Fitting a Minibinder to a DUF2336 Protein

The site on this DUF2336 domain-containing protein from Azospirillum posed a problem of mixed chemistry. Its largely helical surface set valine, methionine, proline and alanine among arginines and glutamates. Burying nonpolar groups is generally favorable, whereas stripping water from a charge is costly unless a partner replaces it, and a binder had to manage both at once.

Target sequence: MVTPDDLRAAFQAVLAGTADALAISRVRRVVADGDPLLLYVHLGHRETAVERLLEALVRLDPTAARLAVVAGMHLRLAPSLIAAWARLGEGSLPKKKQ

The starting design was a 65-residue minibinder of three helices: SREKFIAFLEEPAANKEAFVAEMIELFEIKKKRLPGYYSENETFTEEDAEILYNFVKEAIEELKQ

Predicted structure:
Amino acid sequence: MVTPDDLRAAFQAVLAGTADALAISRVRRVVADGDPLLLYVHLGHRETAVERLLEALVRLDPTAARLAVVAGMHLRLAPSLIAAWARLGEGSLPKKKQ
Amino acid sequence: SREKFIAFLEEPAANKEAFVAEMIELFEIKKKRLPGYYSENETFTEEDAEILYNFVKEAIEELKQ
Repeated sequence: MVTPDDLRAAFQAVLAGTADALAISRVRRVVADGDPLLLYVHLGHRETAVERLLEALVRLDPTAARLAVVAGMHLRLAPSLIAAWARLGEGSLPKKKQ
Repeated sequence: SREKFIAFLEEPAANKEAFVAEMIELFEIKKKRLPGYYSENETFTEEDAEILYNFVKEAIEELKQ
């Protein structure tokens, strides 16, 4: 079971760029479950802090770009940032096989 | 959940021209709302919006598999 303190620690580790695989997995789960309220609650309802978290997540783990783009679209975050995350993840998405 | 991701993505992917226009408009709103957060040289063009559009379309296709 993941506690609120565990999530807070994972968010801090991702923001600092020091997150291990467990912390990354915990943040990815929050984003994947589509629970933007937990992002805002932990980050003080600050759009720029949410943007910083998602950018840090994608830099640590480019396979998270799809999740970050979906969250950014859902939360109507800055399109320039969402597009940058999409670019970071283009090499990480499964490509159509020809 | 998978269905939640698909629902969030399908509306923006329904019309490329509308998607592009909305993203450009949203960028301008954010730039105005958050002065100093974006550099004066930061831009978001139709090409940028098309890259995002294509990414979203591919993500939807993958989620449906």

Everything said here about binding, structures and outcomes alike, was computed rather than measured. Each mutant was made from the incumbent, the best binder so far, and compared with it.

1. Changing Ile51 to Asp had a negative predicted effect. In the binder's third helix, the isoleucine had rested against the target's Arg87. Aspartate might have paired with that arginine, but the mutant could not be placed reliably on the target. Lost nonpolar surface, or aspartate's poor fit to helices, may have been responsible.

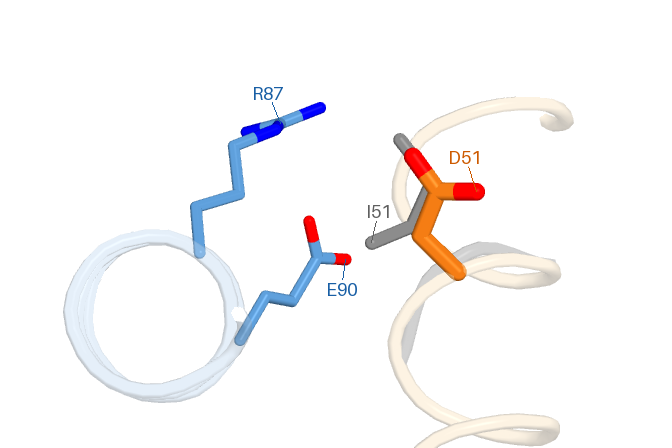
Ile51 (gray) to Asp (orange), overlaid on the earlier pose, with target Arg87 and Glu90 in blue. In every panel, a dashed line is a polar contact in that particular model; the description keeps to bonds found in a majority of the models.

2. For Leu34 to Thr, the predicted effect was negative. This binder loop residue had only grazed the target's Glu47 and Thr48, yet the mutant had no dependable docking position. Such marginal contacts did not explain the result.

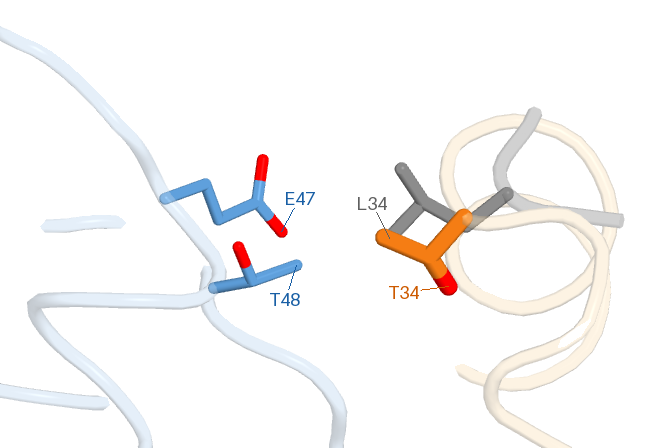
Leu34 to Thr, overlaid on the earlier pose beside target Glu47 and Thr48.

3. Phe55 to Glu was negative in its predicted effect. From the third helix, the ring had lain against the target's Ala65, Arg66, Val69, Ala86 and Leu93. With a carboxylate facing this mostly nonpolar patch, no credible complex emerged, suggesting that the starting design depended on the ring's packing.

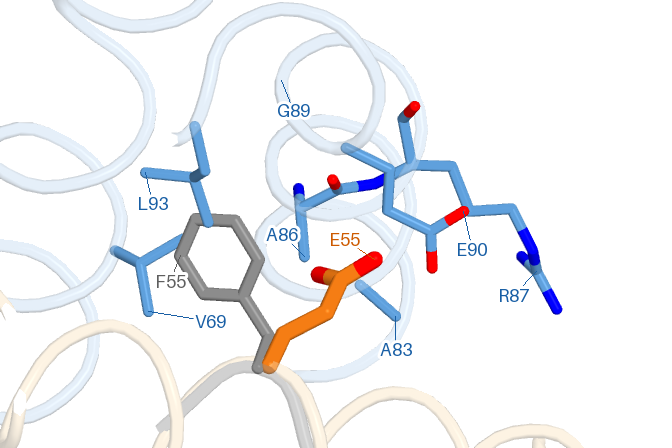
Phe55 to Glu, overlaid on the earlier pose near target Val69, Ala86 and Leu93.

4. The predicted effect of Lys30 to Asp was negative. This second-helix lysine had formed a salt bridge with the target's Glu47, donated a hydrogen bond to the backbone of Arg76, and touched Leu77 and Ala78. The mutant's placement was uncertain, plausibly because aspartate could not donate that bond and would repel the glutamate.

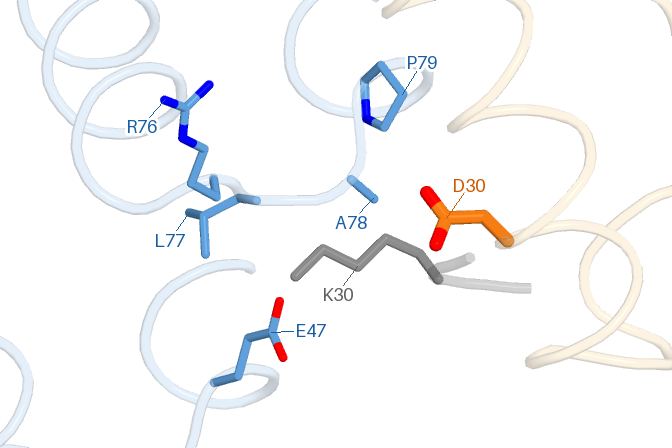
Lys30 to Asp, with target Glu47, Arg76, Leu77 and Ala78.

5. Changing Leu26 to Ala gave a negative predicted effect. One helical turn from the binder's Lys30, the leucine had covered the target's Arg76 and Pro79. A methyl group probably could not fill that space, and no reliable arrangement was found.

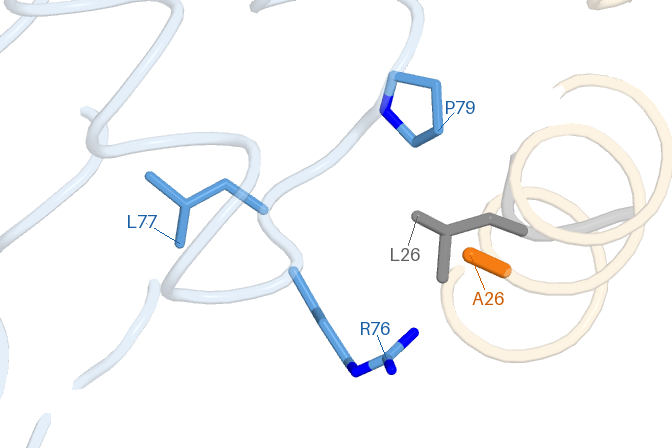
Leu26 to Ala, with target Arg76, Leu77 and Pro79.

6. Leu52 to Ile had a strongly positive predicted effect. This third-helix position kept its contacts with the target's Ile82 and Ala83 and now reached Pro79. Elsewhere, binder Tyr38 gained a hydrogen bond to target Glu51, and binder Glu42 and Ile51 settled against target Ser80 and Ala86, respectively. Binder Phe55 lost touch with target Ala65, and binder Ala59 with target Arg66. Moving the side chain's branch nearer the backbone apparently let the surfaces seat better. This mutant became the incumbent.

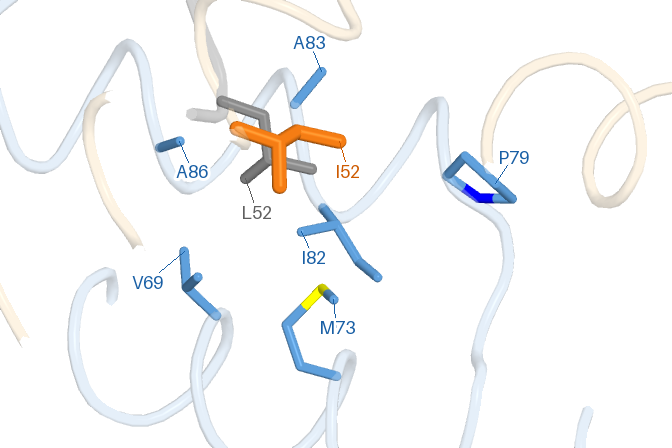
Leu52 to Ile, with target Pro79, Ile82 and Ala83.

7. With Phe55 to Asp, the predicted effect was strongly negative. The ring had still contacted the target's Arg66, Val69 and Ala86, and the mutant could not be docked with confidence. Aspartate was probably too short and polar to replace that packing.

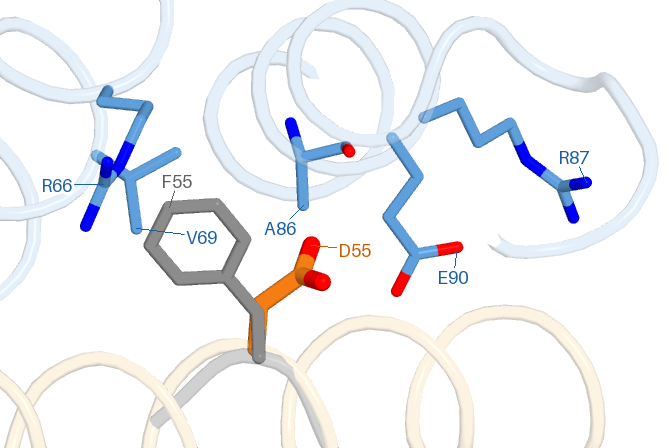
Phe55 to Asp, overlaid on the earlier pose near target Arg66, Val69 and Ala86.

8. Together, Phe5 to Ser and Phe55 to Glu had a positive predicted effect. In the first helix, Phe5 had leaned on the target's Val70 and His74, whereas serine only brushed His74. Glu55 kept contact with the target's Arg66, Val69 and Ala86, reached Gly89, and added a salt bridge to Arg66. Binder Tyr37 and Ala59 gained packing against target Glu51 and Arg66, respectively, while binder Lys30 left target Ala78. Being longer than aspartate, glutamate could plausibly both pack and pair its charge. Yet the same change had been negative in mutant 3, so its value seemed to depend on Ile52, Ser5 or both. Neither change could be credited alone, and both were carried forward.

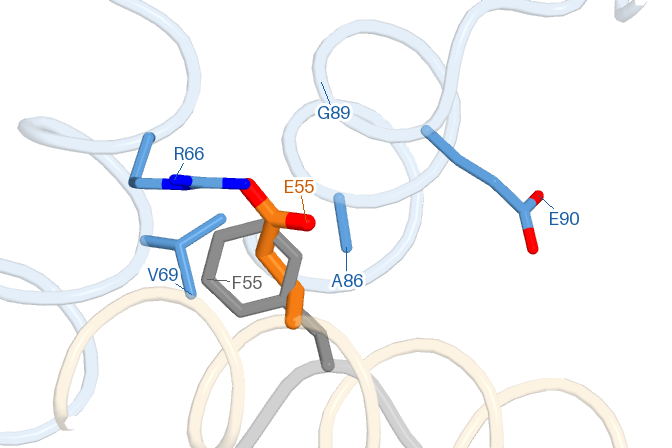
Phe55 to Glu, with target Arg66, Val69, Ala86 and Gly89.

9. Ser1 to Arg produced a negative predicted effect. At the binder's amino terminus, old and new residues alike scarcely met the target's Asp33, and no salt bridge formed. The contacts left the decline unexplained.

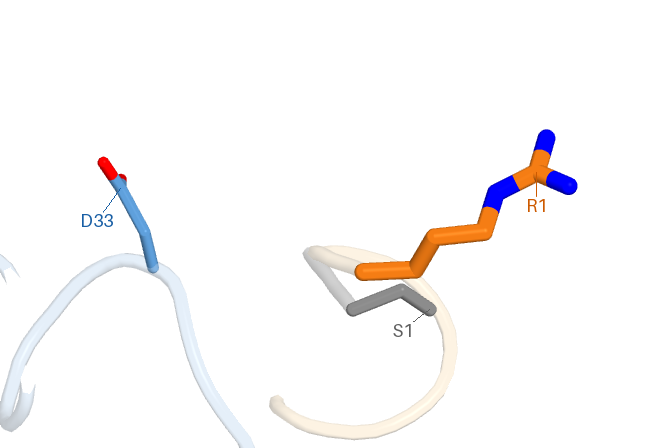
Ser1 to Arg, with target Asp33.

10. The predicted effect of Ile51 to Leu was neutral. Both isomers lay against the target's Ala86 and Arg87. Taken with mutant 1, this suggested that nonpolar character mattered more here than branching. The incumbent kept Ile51.

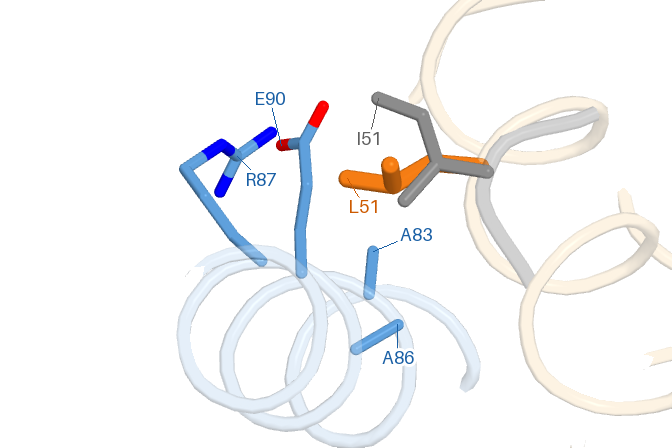
Ile51 to Leu, with target Ala86 and Arg87.

11. Combining Ser5 to Tyr with Phe27 to Ile had a strongly negative predicted effect. Ser5 had made only glancing contact with the target's His74, while Phe27, in the second helix, had covered the target's Pro79 and Ser80. No trustworthy complex resulted. Since position 5 had previously housed a ring, losing Phe27 seemed the likelier cause, but the changes were not separated.

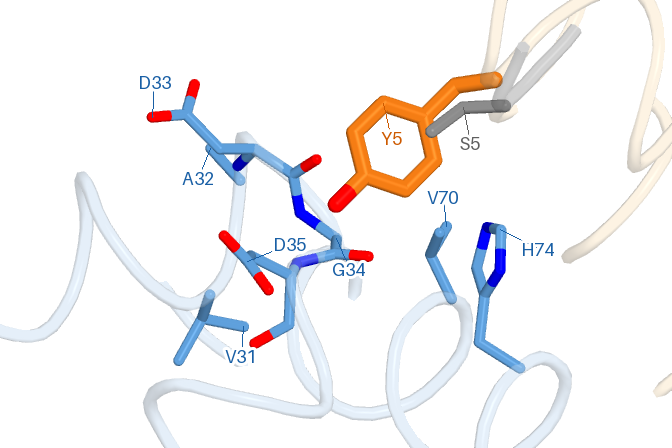
Ser5 to Tyr, overlaid on the earlier pose near target Asp33, Val70 and His74.

12. For Pro12 to Lys, the predicted effect was positive. Proline had made no consistent target contact, and lysine lay near the like charge of the target's Arg76, so the contacts did not account for the gain. Restoring the backbone amide hydrogen that proline lacks may have steadied the binder's first helix. This mutant became the incumbent.

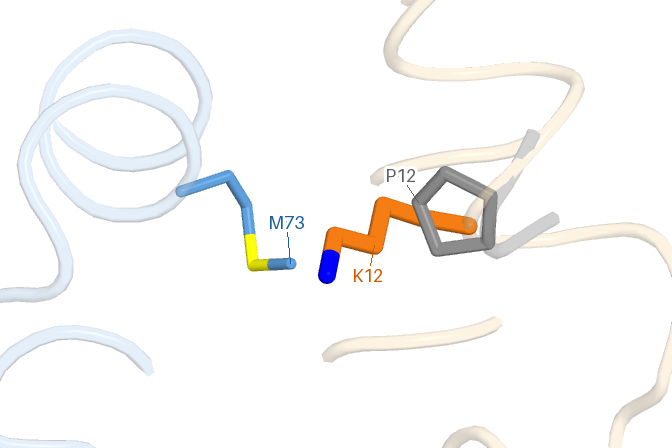
Pro12 to Lys, with target Met73.

13. Tyr37 to Leu and Ile52 to Met jointly gave a strongly negative predicted effect. The loop tyrosine had touched the target's Thr48 and hydrogen-bonded to its Glu51, while Ile52 had fitted against its Ile82 and Ala83. The mutant found no well-defined position. Leucine lacked the hydroxyl and methionine was longer and more flexible than isoleucine, so either could have been at fault.

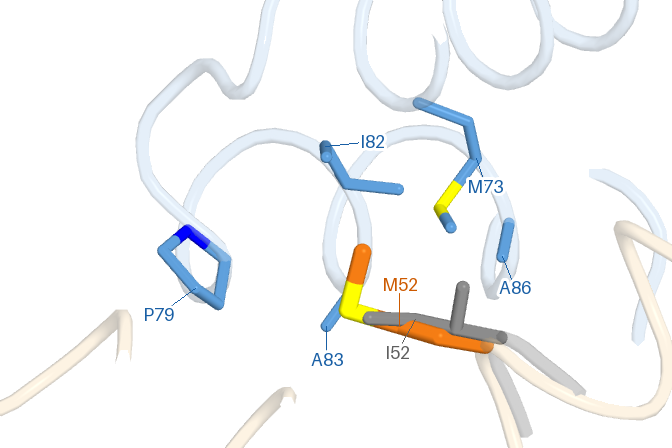
Ile52 to Met, overlaid on the earlier pose near target Pro79, Ile82 and Ala83.

14. Ser5 to Asn made essentially no predicted difference. In this incumbent, serine hydrogen-bonded to the target's His74, and asparagine did likewise, although binder Leu9 lost contact with target Met73. Either small polar residue seemed adequate, and Ser5 stayed.

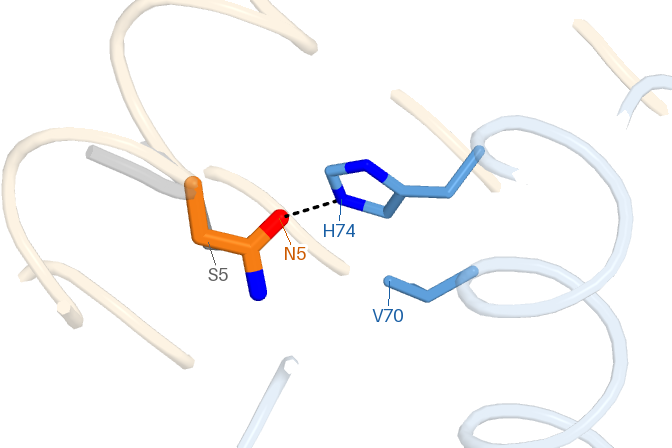
Ser5 to Asn, with target Val70 and His74.

15. Changing the binder's Glu47 to Leu and Val56 to Pro had a strongly negative predicted effect. Position 47 lost its faint contact with the target's Arg87, while proline, like valine, touched the target's Met73. Binder Ile52 gained contacts with target Met73 and Pro79, but in the first helix Ser5 lost its hydrogen bond, Leu9 left target Met73, and Lys12 no longer neighbored target Arg76. Proline may have distorted the third helix and shifted the first, though its role was not isolated.

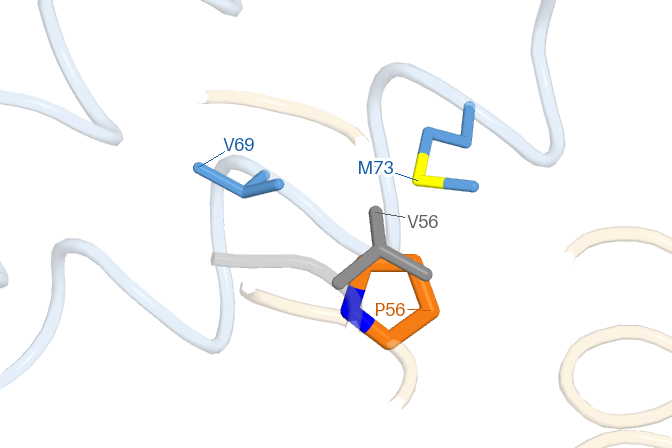
Val56 to Pro, with target Val69 and Met73.

16. The predicted effect of Lys12 to His with Lys30 to Phe was strongly negative. Lys12 had merely been near the target's Arg76, whereas Lys30 had bonded to that residue's backbone and to the target's Glu47. Phenylalanine could make neither bond, and the mutant lacked a convincing placement. As in mutant 4, losing Lys30 was a plausible cause, although His12 may have contributed.

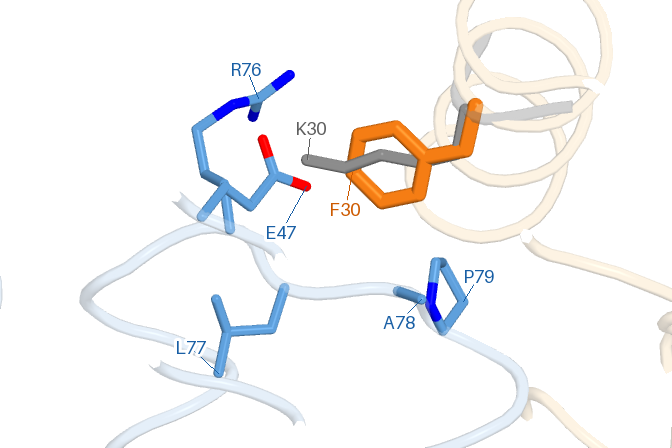
Lys30 to Phe, overlaid on the earlier pose near target Glu47, Arg76 and Ala78.

17. Phe8 to Gln was neutral in its predicted effect. The first-helix ring had rested on the target's Met73 and His74. Glutamine gave up Met73 but kept His74 and hydrogen-bonded to it, and binder Leu9 also reached that histidine. Gains apparently offset losses, and Phe8 was retained.

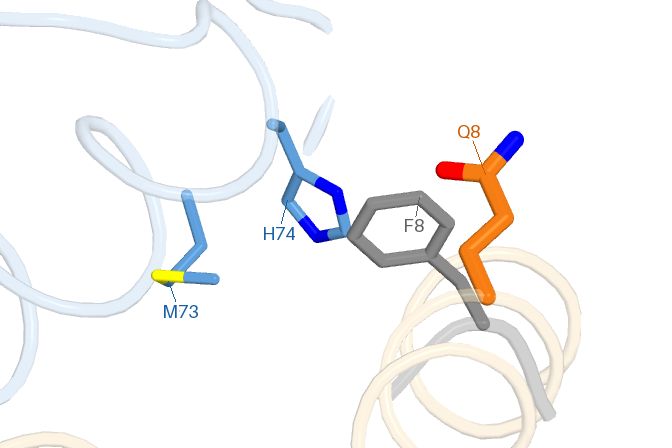
Phe8 to Gln, with target Met73 and His74.

18. Changing the binder's Glu47 to Asp left the prediction about level. Either acid only skimmed the target's Arg87, consistent with a peripheral role in the third helix. Binder Ile52 gained contact with target Pro79, binder Leu9 lost target Met73, and the incumbent stood.

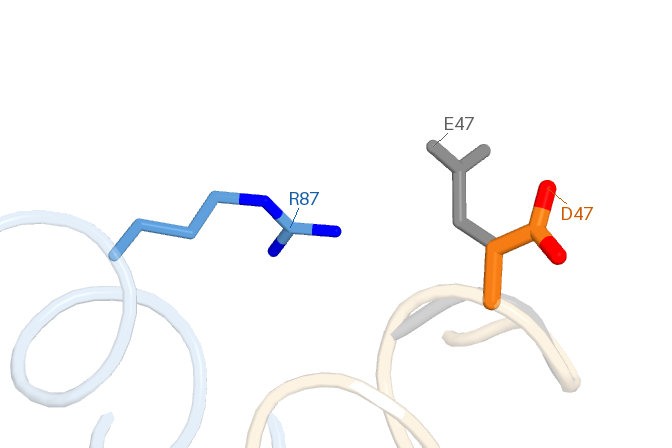
Binder Glu47 to Asp, with target Arg87.

The best design overall was mutant 12, which carried Phe5 to Ser, Pro12 to Lys, Leu52 to Ile and Phe55 to Glu. Their combined predicted effect relative to the start was strongly positive, and the interface was modelled with confidence.

Final sequence: SREKSIAFLEEKAANKEAFVAEMIELFEIKKKRLPGYYSENETFTEEDAEIIYNEVKEAIEELKQ

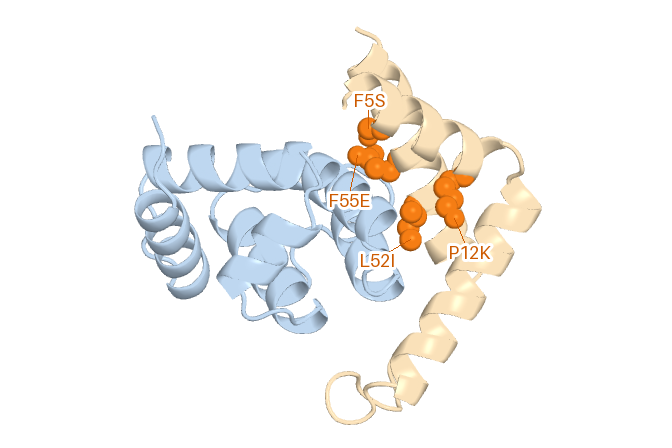
The final complex, with the target pale blue, the binder pale orange and side chains that differ from the start as orange spheres.

The predictions favored a nonpolar center bordered by matched polar groups. At the center, the binder's Leu26 and Phe27 covered the target's Pro79, supported by binder Met23 and Phe44. Isoleucine was preferred to leucine at binder position 52, against target Ile82 and Ala83, while either served at 51. Around the border, the favored design offered Lys30 to the target's Glu47 and Arg76 backbone, Tyr37 and Tyr38 to its Glu51, and acids at 22, 48, 55 and 62 to its arginines, although several of these pairings were never tested singly. Facing target His74, binder position 5 accepted serine or asparagine, and position 8 phenylalanine or glutamine.

The predictions disfavored shrinking the binder's Leu26, replacing Lys30, or putting aspartate at 51 or 55, and, less certainly, proline within the third helix. Threonine at 34 and arginine at 1 were also disfavored, even though those positions had little target contact. Glutamate at 55 was favored only in the company of Ile52 and Ser5, so those residues were best kept together.